Researcher: The target is a bacterial DUF5615 domain-containing protein.

Target sequence: MAKIKFHLDENITLAIGNGLRRRGIDVTTTPEQGMIGQSDEQQLAFSLSQERVIFTQDTDFLRLHHAGLSHAGIVYCPQTSKSIGEILQGLVLIWEVLNAEEMNNHLEYL

Starting minibinder sequence: SPERDARIREQVRRLAFAAMLVLFYENQARRRGYPEPAVESLRRLKARVIELIREFARYSSAVGHEEARRAALEILRAVQ

Structure prediction before any mutation:
Amino acid sequence: MAKIKFHLDENITLAIGNGLRRRGIDVTTTPEQGMIGQSDEQQLAFSLSQERVIFTQDTDFLRLHHAGLSHAGIVYCPQTSKSIGEILQGLVLIWEVLNAEEMNNHLEYL
Amino acid sequence: SPERDARIREQVRRLAFAAMLVLFYENQARRRGYPEPAVESLRRLKARVIELIREFARYSSAVGHEEARRAALEILRAVQ
């Protein structure tokens, strides 16, 4: 069973990405991919092409999901609902218990 | 084998951690009134954790690792 790989939206703090990488989790970020300023559709398409679950706090990705756009998975966390540590542990929990196939076209709400 | 034993013991730790986090987030969801989509996602995630613990208990039994089997069942009772 393939493990989840993440892609972090442009507004996600570096601390989350660093924390995931310290756990050996495969992560890309929008700044590192040179994609700052690209549309949410373009970022979702990139994540699908890389078979990566996108982590975001932007409700536009919820809109795209409900509009039926294909993706390799979305994890959404509302702004201000959780500390950085809580977000990190939630992402680790998802990584531990779900596989990449289970995330196809699926939305996990933190 | 020492390698298999190490992997089994690590899996016990991972499952215990996952169970603890699910219970923690369940408490947070009640205390803070998480939106219904978050509650639903958490419910599905909890069911998956329970399934993984049960599968691991069966695996531990099949390979004769009694300590891990007992630990898995204890975690299962705590999370259910």

Modeller: Every structure and effect described here is computed, and none comes from a binding measurement.

Researcher: What does M20D, in the binder's first helix, do?

Modeller: Met20 has no consistent contact with the target, and predicted binding is essentially unchanged. Asp20 makes none either, which probably explains the indifference. The starting design remains the reference, the best so far.

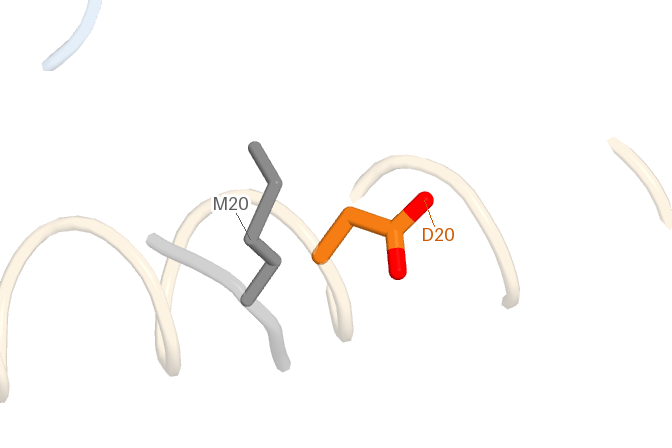
Close-up of M20D, with the old side chain gray and the new one orange; target residues, otherwise blue, are too distant to appear. Dashes in these pictures mark polar contacts in a single prediction; some don't hold up in repeat predictions, and the text doesn't count them.

Researcher: And L45F, in the second helix?

Modeller: Leu45 rests against the target's Leu93, Val97 and Leu98. Computed binding goes down sharply, and the mutant cannot be placed reliably on the target. This hydrophobic patch may fit leucine but lack room for a rigid ring.

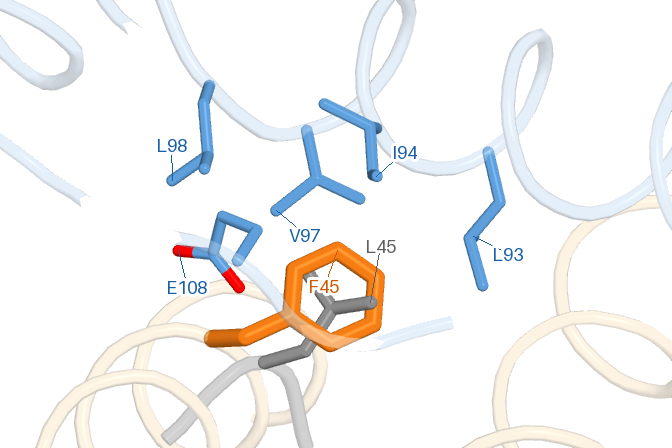
L45F with target residues Leu93, Ile94, Val97, Leu98 and Glu108.

Researcher: What about L21Y, in the first helix?

Modeller: Leu21 touches the target's Gln89 and Leu93. With tyrosine, predicted affinity decreases. The ring reaches the same partners, so the contacts alone don't explain the drop.

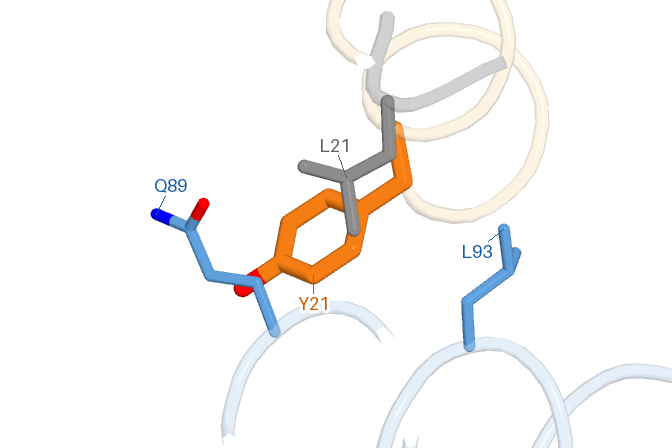
L21Y beside target residues Gln89 and Leu93.

Researcher: How does R14F fare, earlier in that helix?

Modeller: Arg14 lies against the target's Glu96 and forms a salt bridge with it. The mutant ranks lower. Phe14 still touches Glu96 but cannot pair with its charge, a likely cost. Binder Val22 and Val49 also lose contact with target Leu93 and Val97, although binder Arg44 gains a hydrogen bond to target His106.

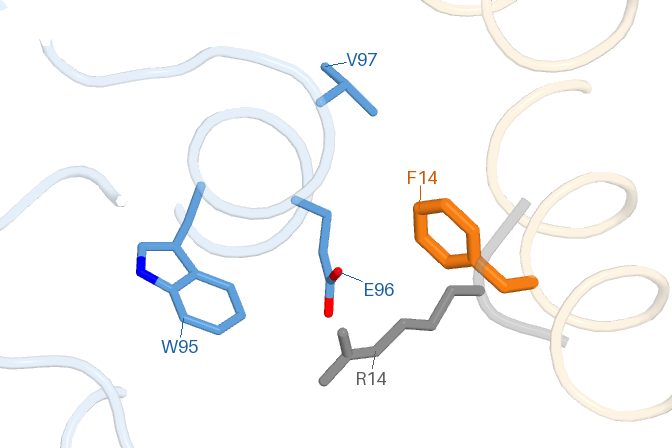
R14F with target residues Trp95, Glu96 and Val97.

Researcher: What happens with R48V, in the second helix?

Modeller: Arg48 leans on the target's Val97, hydrogen-bonds to its backbone and makes a salt bridge with target Glu102. Predicted binding is far weaker. The binder sits differently, and Val48 has no lasting contact. Valine presumably lacks the reach and polar groups to anchor this spot.

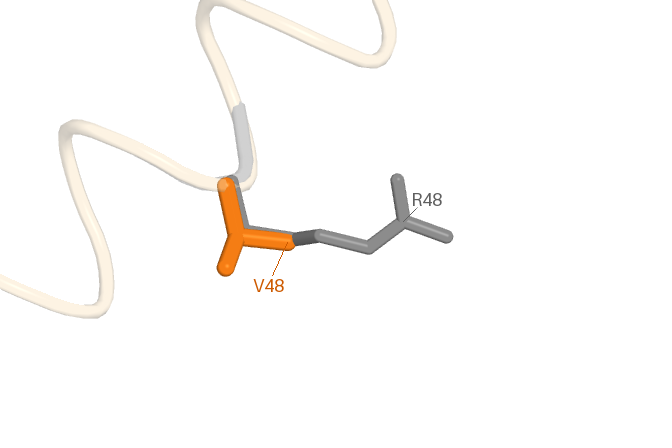
R48V, with the old binder overlaid on the new pose and no target residue near enough to draw.

Researcher: And A38E, near the start of that helix?

Modeller: Ala38 sits against the target's Tyr109. The predicted effect is strongly negative. Glu38 still meets Tyr109, while binder Leu45 picks up target Glu108 and binder Val22 loses target Leu93. Either bulk or charge could be unwelcome at such close quarters.

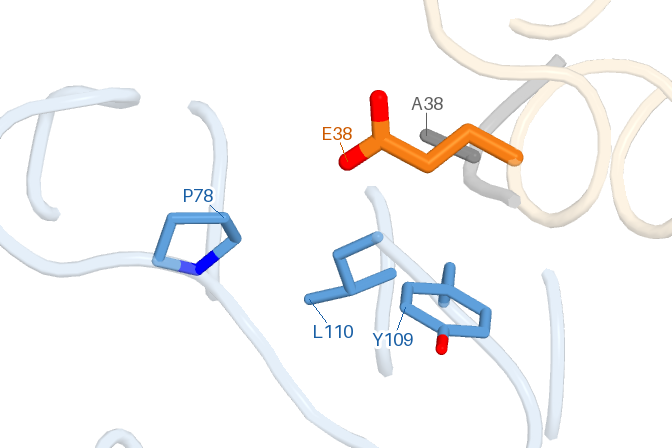
A38E among target residues Pro78, Tyr109 and Leu110.

Researcher: What does Q28R do in the first helix?

Modeller: Gln28 only grazes the target's Glu86. Predicted affinity stays about level, so the reference stands. Arg28 lies against Glu86 and forms a salt bridge, but the cost of shedding water and ordering a long side chain may cancel the benefit.

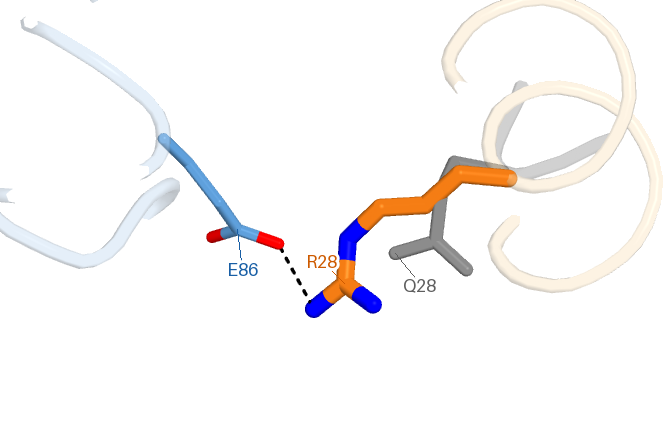
Q28R beside target residue Glu86.

Researcher: How about R48I?

Modeller: This replaces the arginine that holds the target's Val97 and Glu102. The mutant ranks far lower, and no dependable binding arrangement emerges. Isoleucine offers more hydrophobic surface than valine, but that apparently cannot replace the polar links.

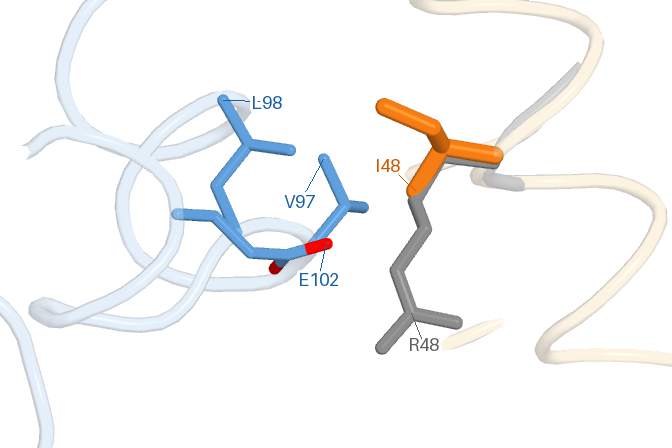
R48I overlaid on the reference pose, with target residues Val97, Leu98 and Glu102.

Researcher: And R48D?

Modeller: The same arginine contacts with target Val97 and Glu102 are at stake. Computed binding goes down steeply, again with the binder's placement uncertain. Aspartate might repel Glu102, though the likelier common cause across these substitutions is losing a long, positive hydrogen-bond donor.

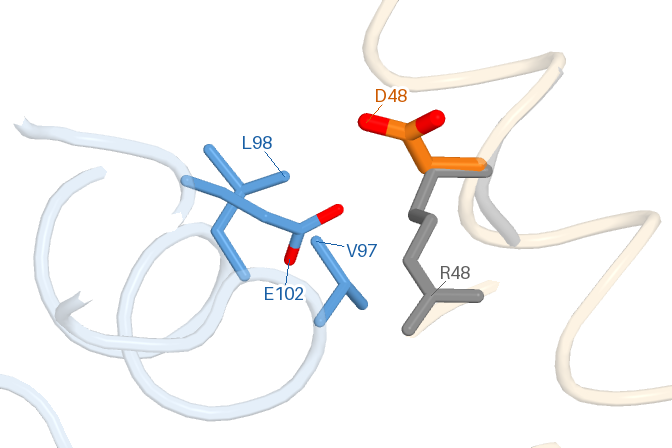
R48D overlaid on the reference pose, with target residues Val97, Leu98 and Glu102.

Researcher: What comes of Y34F, in the loop between those helices?

Modeller: Tyr34 rests on the target's Lys82. Predicted affinity increases, and this mutant becomes the reference. Phe34 keeps that contact, while binder Phe17, Phe24 and Ala38 newly touch target Glu96, Gln89 and Leu110, respectively. The ring seems sufficient, and removing its hydroxyl may let the binder settle more closely.

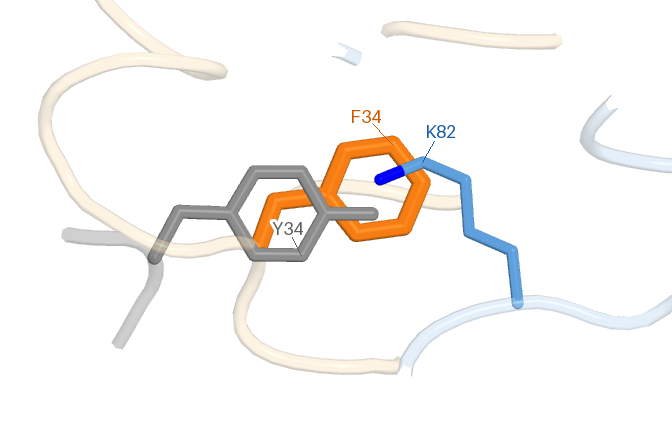
Y34F beside target residue Lys82.

Researcher: With Y34F carried forward, what does A38M do?

Modeller: Ala38 now touches the target's Tyr109 and Leu110. Predicted binding is much weaker. Met38 keeps both partners, but binder Phe17 loses target Arg23 and Val92. Binder Arg48 gains a hydrogen bond to the target's Val97 backbone, and binder Arg14 is no longer near the like-charged target Lys3. These shifts are mixed, but since methionine is uncharged, size looks like the problem it shares with glutamate.

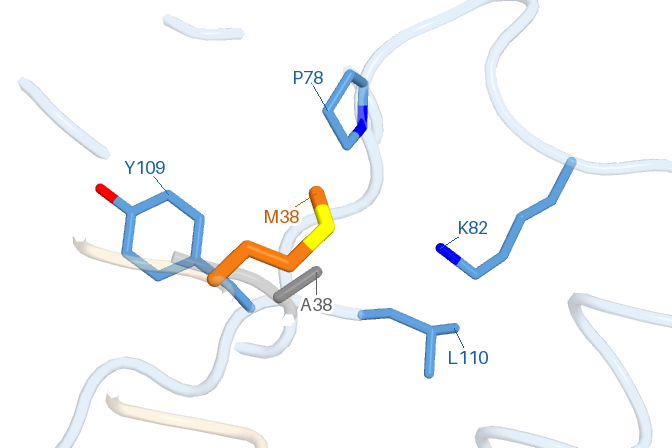
A38M among target residues Pro78, Lys82, Tyr109 and Leu110.

Researcher: And Q28L?

Modeller: In this reference, Gln28 hydrogen-bonds to the target's Glu86. Computed binding goes up, so Q28L joins the reference. Leu28 lies against Glu86, binder Arg32 gains a hydrogen bond to the target's Ser81 backbone, and binder Leu45 reaches target Ile94, though binder Ala38 loses target Leu110. Leucine may cover the glutamate's carbon chain at less cost in desolvation and flexibility than glutamine or arginine.

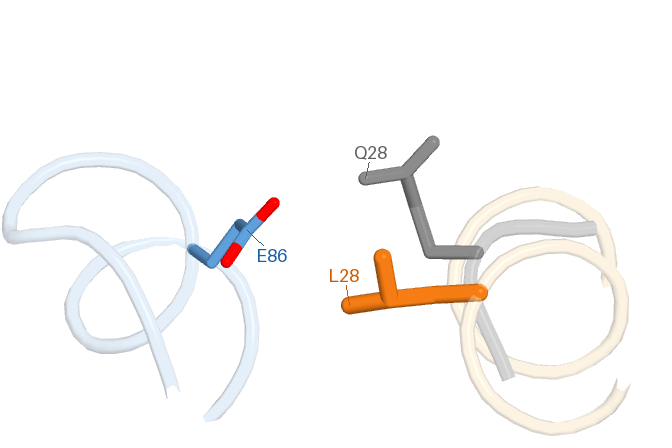
Q28L beside target residue Glu86.

Researcher: How does A38L fare on top of Y34F+Q28L?

Modeller: Here Ala38 contacts just the target's Tyr109. The mutant ranks far below the reference. Leu38 adds target Leu110, and binder Arg44 forms a salt bridge with target Glu108, so lost contacts are not the explanation. As with glutamate and methionine, I suspect crowding against the end of the target chain.

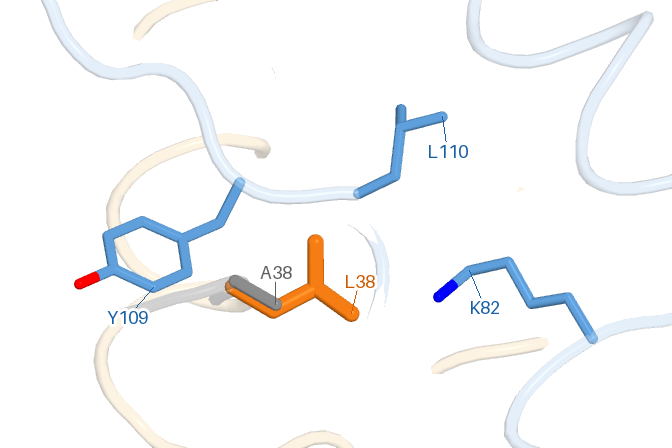
A38L with target residues Lys82, Tyr109 and Leu110.

Researcher: What about S41W, one helical turn further along?

Modeller: Ser41 touches the target's Tyr109 and hydrogen-bonds to its backbone and to target Glu108. Predicted affinity decreases greatly. Trp41 spreads over target Ile94, Glu108, Tyr109 and Leu110 but makes neither bond. Elsewhere, binder Tyr25 gains a hydrogen bond to the target's Gly90 backbone, and binder Arg44 a salt bridge with Glu108. Broader contact apparently cannot replace a small hydroxyl fitted against the target's strand.

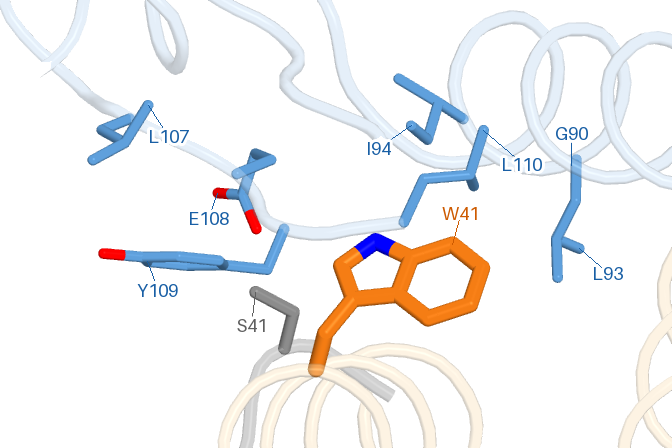
S41W with target residues including Ile94, Glu108, Tyr109 and Leu110.

Researcher: What does L21Y do in this background?

Modeller: Leu21 now meets the target's Gln89, Val92 and Leu93. The predicted effect is negative again. Tyr21 retains those partners, while binder Phe17 loses Val92. The contacts say little, but the repeated result suggests this site prefers leucine to a bulkier, more polar ring.

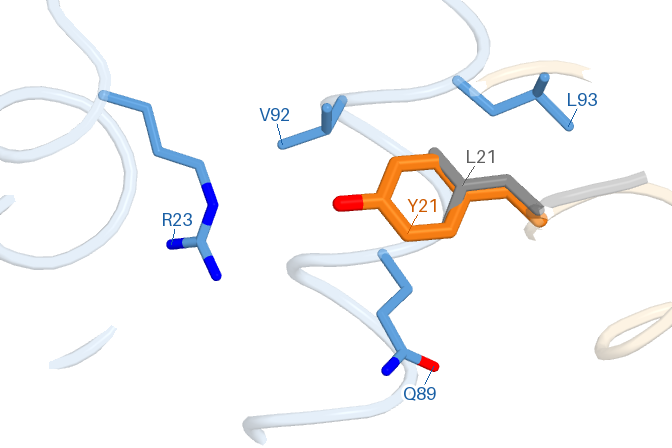
L21Y with target residues Arg23, Gln89, Val92 and Leu93.

Researcher: And Y25F, in the first helix?

Modeller: Tyr25 lies against the target's Lys82, Gln89 and Gly90, and hydrogen-bonds to the backbone of target Glu86. Predicted binding is stronger, and the mutation is kept. Phe25 retains only Gln89 and Gly90. Binder Arg44 gains a salt bridge with target Glu108, while binder Leu21 and Phe24 lose target Val92 and Gln89, respectively. The contacts don't clearly explain the gain; perhaps burying the hydroxyl costs more than its hydrogen bond repays.

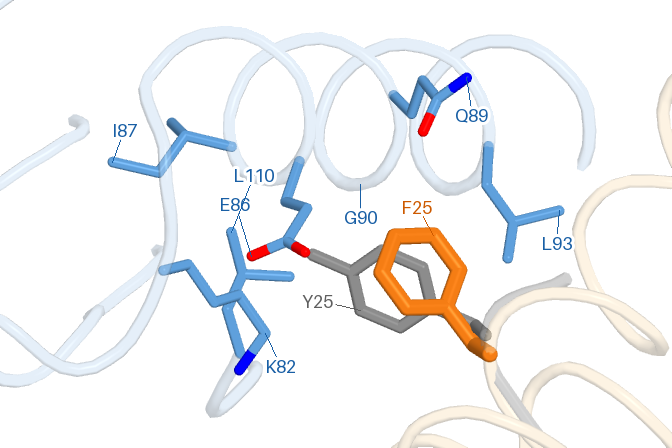
Y25F with target residues including Lys82, Glu86, Gln89 and Gly90.

Researcher: Which design ranks highest overall?

Modeller: Y25F+Q28L+Y34F, which ranks far higher than the start and has a confidently predicted interface.

Its sequence: SPERDARIREQVRRLAFAAMLVLFFENLARRRGFPEPAVESLRRLKARVIELIREFARYSSAVGHEEARRAALEILRAVQ

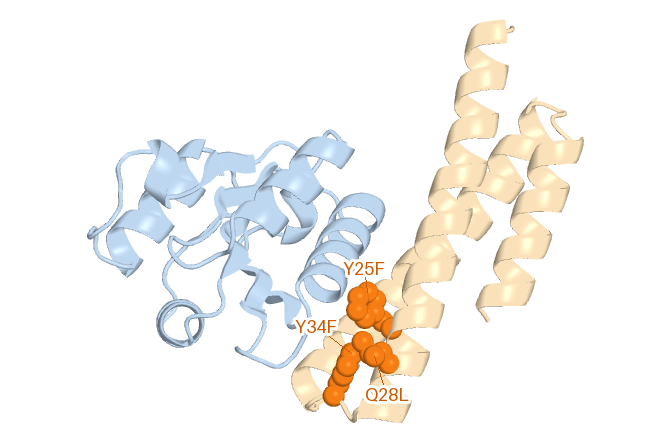
The whole final complex, with the target pale blue, the binder pale orange and the side chains changed by Y25F+Q28L+Y34F as orange spheres.

Researcher: So what does this target want from a binder?

Modeller: The predictions favor an aliphatic core, with binder Leu21, Val22, Leu45, Val49 and Leu52 covering the target's patch around Leu93 and Val97. Beside it, they prefer nonpolar side chains: binder Phe25 over target Gln89 and Gly90, Leu28 on target Glu86, and Phe34 on target Lys82.

They also favor arginine at binder positions 14 and especially 48, paired with target Glu96 and Glu102. Where the second helix meets the target's Glu108 and Tyr109, they call for small residues, alanine at 38 and a hydrogen-bonding serine at 41.

They argue against enlarging binder positions 38 or 41, replacing either arginine, or putting tyrosine at 21 or phenylalanine at 45. An extra contact or salt bridge does not by itself ensure stronger predicted binding.